The target is small ubiquitin-related modifier (SUMO).

Target sequence: VSICLFQEGVKTENDHINLKVAGQDGSVVQFKIKRHTPLSKLMKAYCERQGLSIRQIRFRFDGQPINETDTPAQLEMEDEDTIDVFQQQTGAPGSFLC

Starting antibody Fv, numbered sequentially along each chain: VH: DVQLQESGPSLVKPSQTLSLTCSVTGDSINDITLSWIRKFPGNRLEYMGYVSVTGRARYNPSLKSRISITRDTSKNQYYLDLNSVTTEDTATYYCANRNLDYWGQGTLVTVSA VL: DIVLTQSPATLSVTPGNSVSLSCRASQSIEYHLHWYQQKSHESPRLLIKAASERVSGIPSRFSGSGSGTDFTLSINSVETEDFGMYFCQQDYDGPWTFGGGTKLEIK

Structure prediction before any mutation:
Amino acid sequence: VSICLFQEGVKTENDHINLKVAGQDGSVVQFKIKRHTPLSKLMKAYCERQGLSIRQIRFRFDGQPINETDTPAQLEMEDEDTIDVFQQQTGAPGSFLC
Amino acid sequence: DVQLQESGPSLVKPSQTLSLTCSVTGDSINDITLSWIRKFPGNRLEYMGYVSVTGRARYNPSLKSRISITRDTSKNQYYLDLNSVTTEDTATYYCANRNLDYWGQGTLVTVSA
Amino acid sequence: DIVLTQSPATLSVTPGNSVSLSCRASQSIEYHLHWYQQKSHESPRLLIKAASERVSGIPSRFSGSGSGTDFTLSINSVETEDFGMYFCQQDYDGPWTFGGGTKLEIK
Repeated sequence: VSICLFQEGVKTENDHINLKVAGQDGSVVQFKIKRHTPLSKLMKAYCERQGLSIRQIRFRFDGQPINETDTPAQLEMEDEDTIDVFQQQTGAPGSFLC
Repeated sequence: DVQLQESGPSLVKPSQTLSLTCSVTGDSINDITLSWIRKFPGNRLEYMGYVSVTGRARYNPSLKSRISITRDTSKNQYYLDLNSVTTEDTATYYCANRNLDYWGQGTLVTVSA
Repeated sequence: DIVLTQSPATLSVTPGNSVSLSCRASQSIEYHLHWYQQKSHESPRLLIKAASERVSGIPSRFSGSGSGTDFTLSINSVETEDFGMYFCQQDYDGPWTFGGGTKLEIK
């Protein structure tokens, strides 16, 4: 099932991209996002869907952490690229959910 | 702190391959995405491409038939190969991180017969 | 490719005066515009990221503004160490591109 992060019906010249988010348990969630939308929108939607705290997990693309303002276009992502999700190592006082 | 240093020949003949190395020191805990940029005579800058920590490379389309950017994780070294050079490839070549906030000192490469 | 047009090509200024450097993009790049300084025989130095965010260690006399297609780097009370080349750069979409530069020189 693909989750669309924008209103459908917007005129397009293929300005959106399909991305996969892979958990360490082998699960995959697919998202459709415009190429210039911040990936923070995808990360928040993933956390809401999975019932996870964004502070307790990290998102990486090509082995690098995804910054809040990074966009698919800025990172030169291709259709069907995969974002990996990892558990944050715990031990920090005051950690809690999104 | 991350330090970047370019090395390689300063003179290359036309039609040969230009090969440069970028050595990374200082922050060995995390690999980086490494970019190559060149500055032509006349102060024009061109972003050439990058190689990510997983080895994925993306290139400026103007160069894609001639360029290769690779890495050796065991040596913390990154490489630029530019094939079939002409005098128009004479430039100062820089390596830099993904965000372009850490640059090497640059190395001038002259392409001349 | 997204073209960044910098103007003027050369800007002559007496130290102590203020200047503004322009960068105009061929299409909207939102806030994905960065400013670099390059002095003679040095590597480029990042001054401003994301149109307006001054990098740590950069003097407060440097500021950036703008969004979309029109961007400005302002230098209040130019100092003698500020002379050199200034470049804008976009990472909104690939391939990443630089402007042609503005040379800031002593009047």

All structures and binding effects described here are predicted by computation, not measured in a laboratory.

## Design 1

Would the light-chain D93→S variant outcompete the starting design for the target?

Prediction: No, it would plausibly lose by a wide margin. In CDR-L3, D93 forms a salt bridge with target R35 and rests against target H36. With serine, no reliable bound pose emerges, which suggests that a negative charge matters here. The starting design stays.

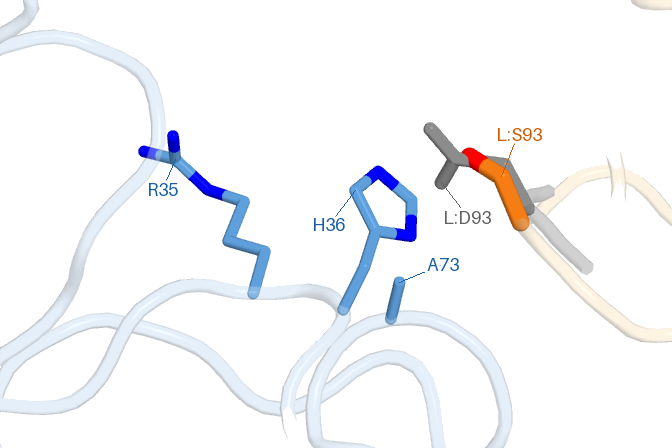
Light-chain D93→S near target R35, H36 and A73, with the old side chain gray, the new one orange and target residues blue. Only one of the repeated predictions is pictured each time, with dashes for its possible hydrogen bonds; the text follows the consensus of the predictions, so the two can differ.

## Design 2

If heavy-chain V53→P and light-chain W96→Y were made, would binding suffer?

Prediction: No, modelled binding would improve greatly. Proline keeps valine's contact with target G63 and Q64 and may stiffen CDR-H2. In CDR-L3, tryptophan only grazes target Q74 and E76, whereas tyrosine hydrogen-bonds to the Q74 backbone. Either mutation could be responsible, and both carry forward.

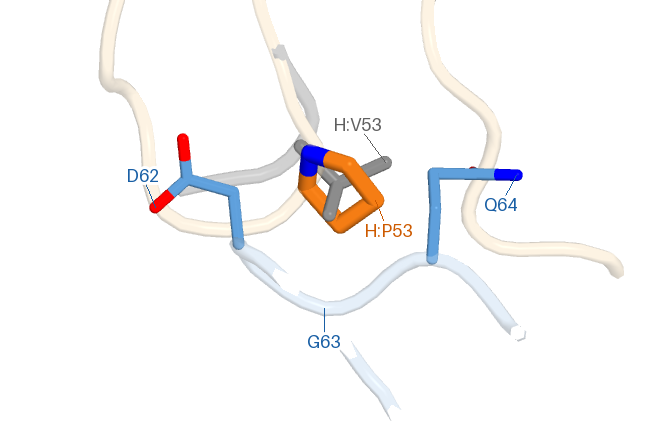
Heavy-chain V53→P beside target D62, G63 and Q64.

## Design 3

Should light-chain Y92→D be considered a downgrade from the best design so far?

Prediction: Yes, a downgrade. Aspartate replaces the CDR-L3 ring's contact with target H36 by a hydrogen bond. Light-chain D93 also slips off H36, and light-chain D91 loses its hydrogen bond to target Q74. A small polar group seems a poor substitute for the ring, so Y92 stays.

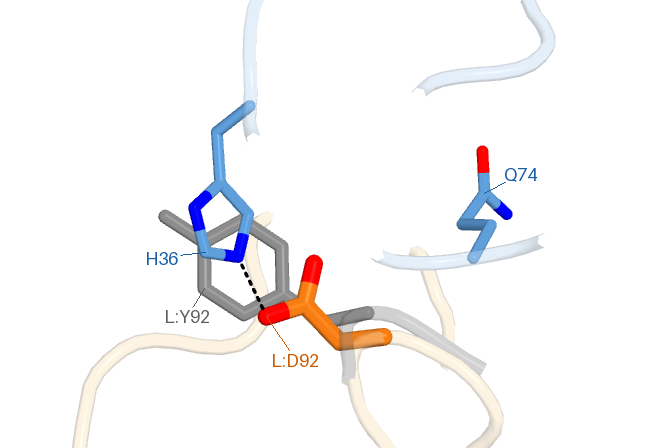
Light-chain Y92→D with target H36 and Q74.

## Design 4

Would light-chain H32→K outcompete the best design so far?

Prediction: Yes, plausibly it would. Histidine in CDR-L1 hydrogen-bonds to target Q74. Lysine keeps that bond, lies against Q74 and also bonds to the target T69 backbone, probably thanks to its longer reach. Light-chain Y92 gains a hydrogen bond to target H36. K32 carries forward.

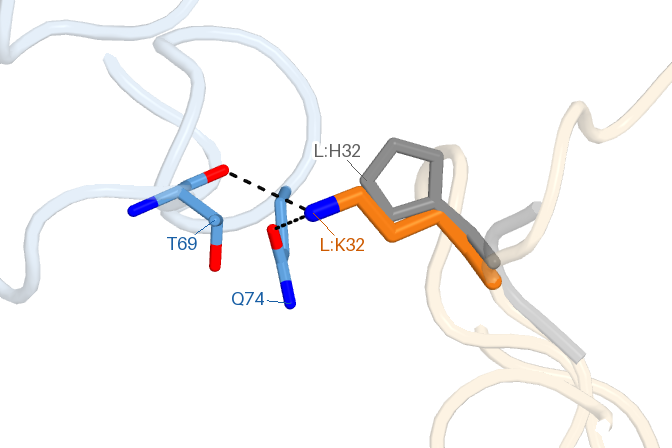
Light-chain H32→K with target T69 and Q74.

## Design 5

If heavy-chain I29→V were made, would binding suffer?

Prediction: No, it is expected to hold steady. Neither residue makes lasting contact with the target from this CDR-H1 position, so trimming one carbon apparently matters little. I29 is kept.

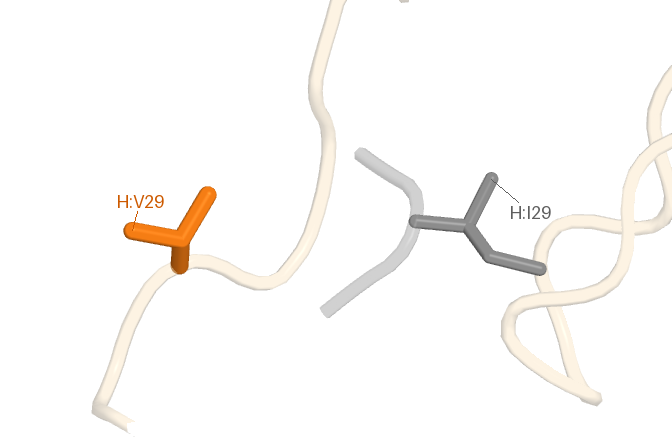
Heavy-chain I29→V, with the old binder laid onto the new pose and no target residue close enough to draw.

## Design 6

Is heavy-chain T33→Q with light-chain K32→H a downgrade from the best design so far?

Prediction: Yes, a large one. In CDR-H1, threonine hydrogen-bonds to target Q64, which glutamine hardly reaches. Histidine retains target Q74 but gives up the T69 backbone, undoing design 4. Heavy-chain S52 also loses its bond to the target D62 backbone. Both mutations may contribute, and neither is kept.

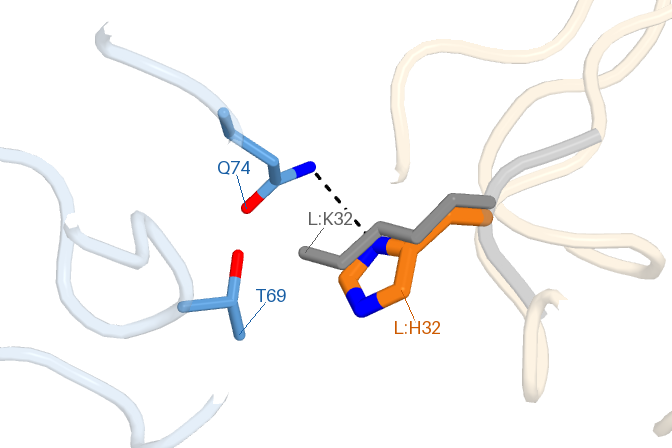
Light-chain K32→H with target T69 and Q74.

## Design 7

Would heavy-chain T33→H outcompete the best design so far?

Prediction: No, plausibly it would lose. Like glutamine, histidine only brushes target Q64, and heavy-chain S52 again loses its bond to the target D62 backbone. Threonine's short side chain seems to place a hydroxyl where larger polar residues cannot bond, so it stays.

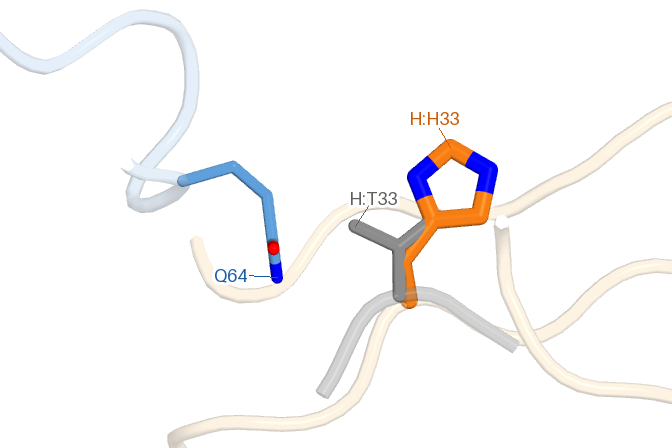
Heavy-chain T33→H beside target Q64.

## Design 8

If light-chain Y92→A were made, would binding suffer?

Prediction: Yes, computed binding would weaken. Tyrosine both lies against and hydrogen-bonds to target H36. Alanine does neither, and its new backbone-to-backbone bond with target Q74 apparently cannot compensate. Together with design 3, this points to the value of the ring. Y92 remains.

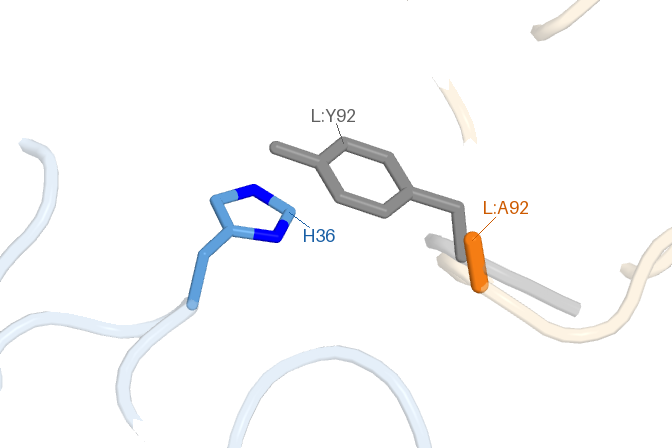
Light-chain Y92→A beside target H36.

## Design 9

Would light-chain Y92→F with light-chain D93→E count as a downgrade?

Prediction: No, essentially a lateral move. Phenylalanine still rests on target H36 without tyrosine's hydrogen bond. Glutamate loses the salt bridge to target R35, but hydrogen-bonds to H36 and contacts target A73. Keeping a ring and an acid may be enough here. The best design so far is unchanged.

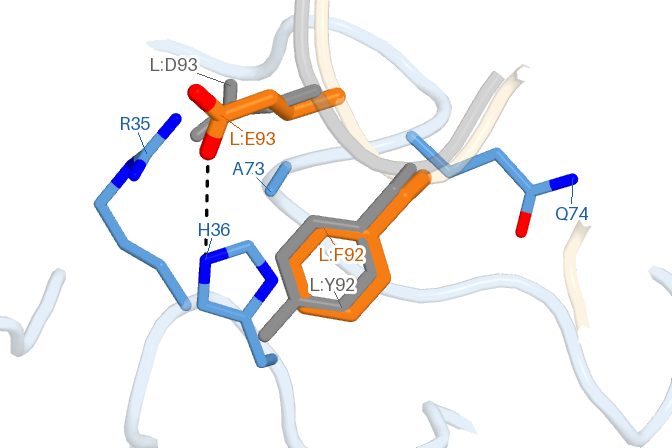
Light-chain Y92→F and D93→E with target R35, H36, A73 and Q74.

## Design 10

Would heavy-chain S52→I with light-chain D91→Y outcompete the best design so far?

Prediction: No, it would plausibly fall far behind. S52 in CDR-H2 hydrogen-bonds to the target D62 backbone, and D91 in CDR-L3 to target Q74. The variant has no dependable pose. Bulkier side chains may crowd these close polar contacts, but the blame cannot be divided. Both mutations are dropped.

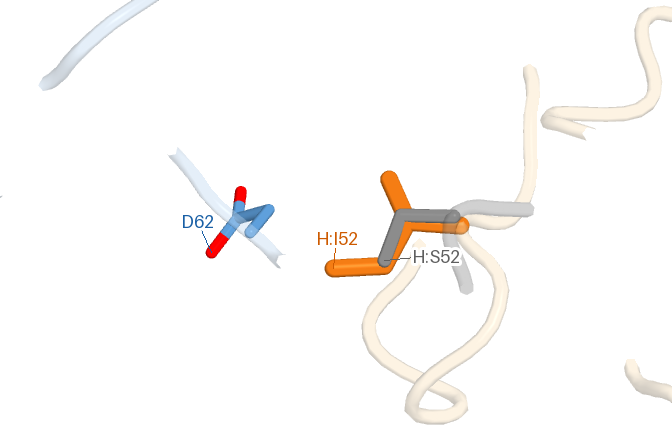
Heavy-chain S52→I beside target D62.

## Design 11

If light-chain G94→K were made, would binding suffer?

Prediction: Yes, modelled binding would decline. Glycine in CDR-L3 scarcely meets target A73 and E76, while lysine lies against E76 without forming a salt bridge. Some hydrogen bonds appear elsewhere, but heavy-chain R56 loses its salt bridge to target E78, and heavy-chain R58 its bond to the E76 backbone. Lysine may disturb these similarly charged arginines, and it is not kept.

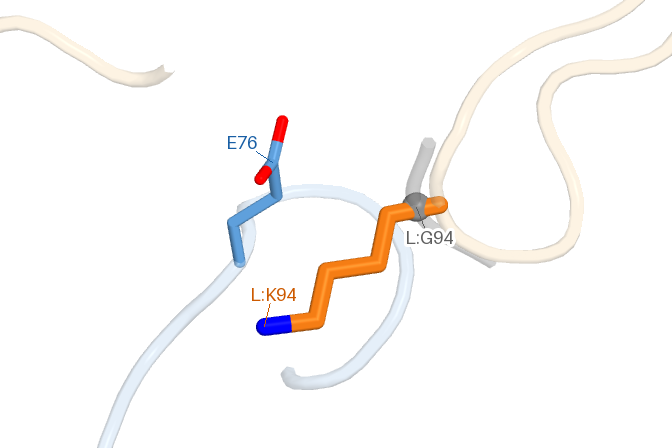
Light-chain G94→K beside target E76.

## Design 12

Should heavy-chain R56→K with light-chain D93→E be considered a downgrade?

Prediction: No, the two designs look about level. In CDR-H2, R56 forms salt bridges with target D62, E78 and D81. Lysine merely rests on D62, but heavy-chain R58 picks up a salt bridge there, perhaps compensating. Glutamate again trades target R35 for contacts with H36 and A73. Neither mutation carries forward.

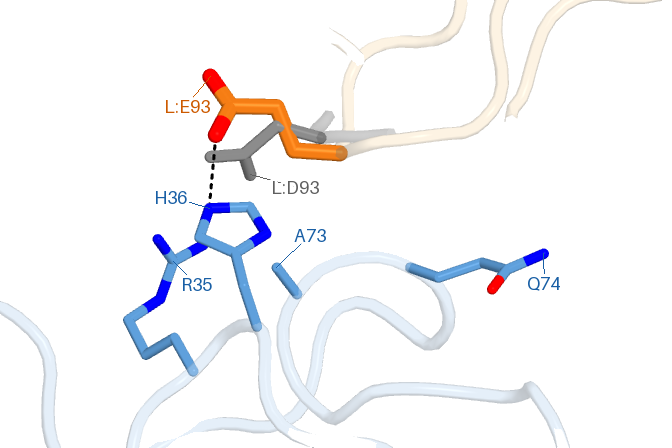
Light-chain D93→E with target R35, H36, A73 and Q74.

## Design 13

Would heavy-chain R56→L outcompete the best design so far?

Prediction: No, it would plausibly lose heavily. Leucine keeps contact with target D62 but gives up arginine's salt bridges. Lysine loses them too in design 12 without a predicted penalty, so positive charge near this acidic patch may matter more than any particular bridge. R56 stays.

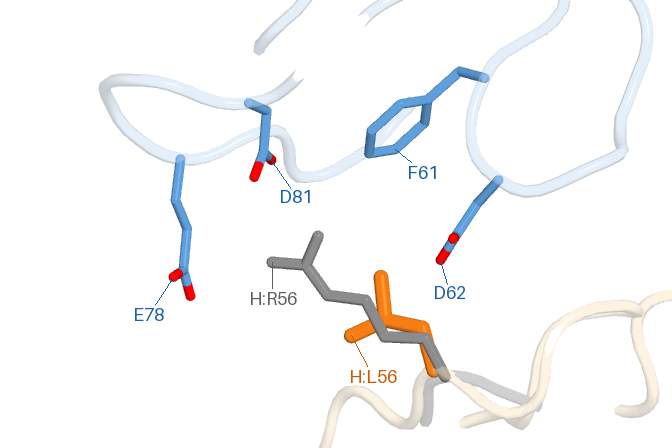
Heavy-chain R56→L with target F61, D62, E78 and D81.

## Design 14

If heavy-chain P53→R and light-chain Y92→K were made, would binding suffer?

Prediction: Yes, it is expected to suffer severely. Proline sits against target G63 and tyrosine against target H36. With long, positive side chains in their place, no trustworthy pose is found, so contacts cannot show which does the harm. Both mutations are discarded.

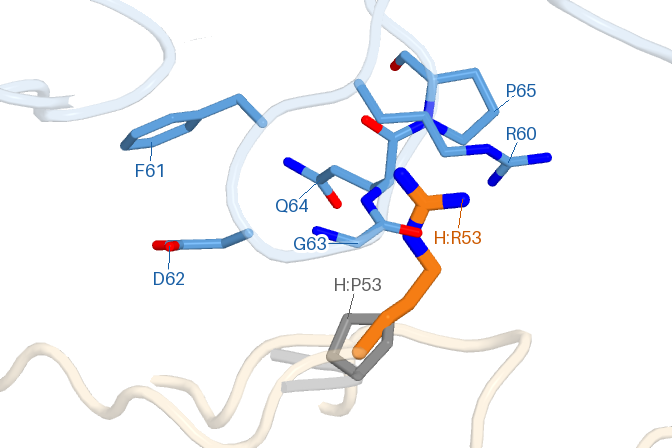
Heavy-chain P53→R, with the variant laid onto the earlier design's pose, near target R60 through P65.

## Design 15

Is heavy-chain P53→G a downgrade from the best design so far?

Prediction: Yes, a step down. Glycine loses proline's contact with target G63 and only skims D62. Heavy-chain T54 gains a hydrogen bond to D62, but heavy-chain S52 loses its bond to that residue's backbone. Lost surface and a looser loop are both plausible causes. P53 stays.

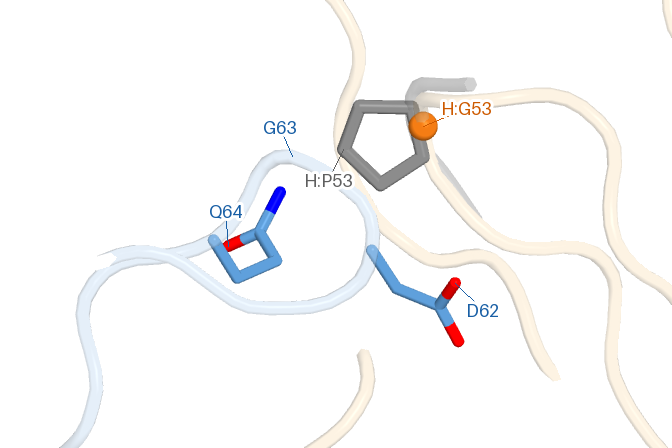
Heavy-chain P53→G with target D62, G63 and Q64.

## Design 16

Would light-chain D91→N with light-chain G94→H outcompete the best design so far?

Prediction: Yes, plausibly it would. N91 bonds to target Q74 through its own backbone, replacing aspartate's side-chain contacts. Where glycine hardly reaches the target, histidine lies against Q74 and E76 and bonds to the Q74 backbone. Heavy-chain Y50 and S52 gain hydrogen bonds to target E76 and D62, respectively, although heavy-chain R56 loses its salt bridges to D62 and E78. The mutations share the credit, and both are kept.

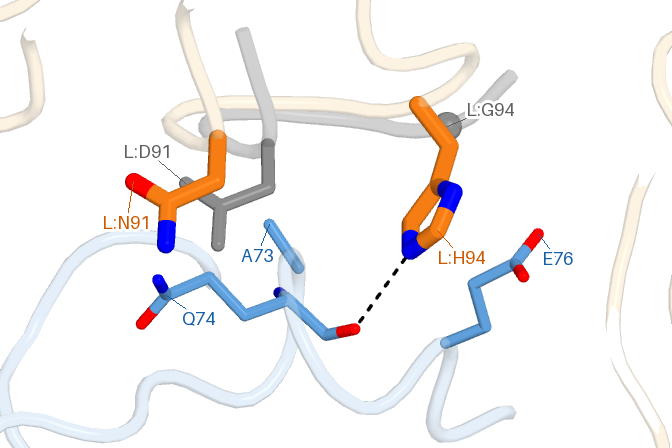
Light-chain D91→N and G94→H with target A73, Q74 and E76.

## What the target wants

Design 16 is the best overall, with a confidently modelled interface and far better predicted binding than the start. It carries heavy-chain V53→P and light-chain H32→K, D91→N, G94→H and W96→Y.

Final sequence: VH: DVQLQESGPSLVKPSQTLSLTCSVTGDSINDITLSWIRKFPGNRLEYMGYVSPTGRARYNPSLKSRISITRDTSKNQYYLDLNSVTTEDTATYYCANRNLDYWGQGTLVTVSA VL: DIVLTQSPATLSVTPGNSVSLSCRASQSIEYKLHWYQQKSHESPRLLIKAASERVSGIPSRFSGSGSGTDFTLSINSVETEDFGMYFCQQNYDHPYTFGGGTKLEIK

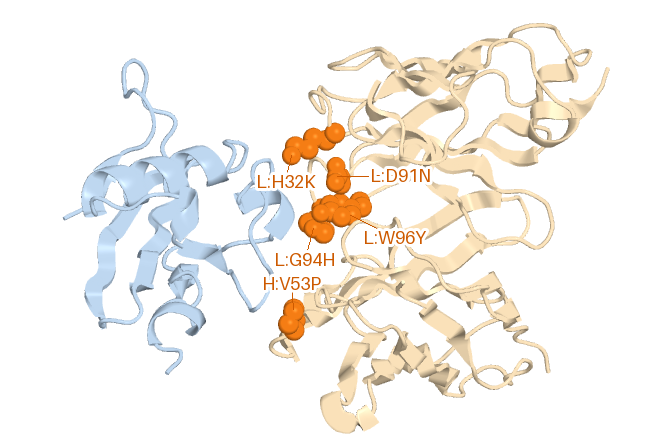
The final complex, with the target pale blue, the binder pale orange and side chains that differ from the start as orange spheres.

Along the target's D62–Q64 loop, the predictions favor compact heavy-chain residues: T33, S52 and T54 for hydrogen bonds, and P53 for close contact. The acidic surface of target D62, E76, E78 and D81 suits a positive charge at heavy-chain 56, with R58 bridging to E78. Heavy-chain R98, never varied, bonds to target Q64 and pairs with D70.

Helical target Q74 is the light chain's hub, with hydrogen bonds from K32, N91, H94 and Y96. At target R35 and H36, the predictions favor an aromatic ring at light-chain 92 and an acid at 93.

They disfavor removing the charge at heavy-chain 56 or light-chain 93, losing the ring at light-chain 92, enlarging heavy-chain 33, and placing glycine at heavy-chain 53 or lysine at light-chain 94. Bulky residues at heavy-chain 52 and light-chain 91 also look risky, though that evidence comes only from changing them together.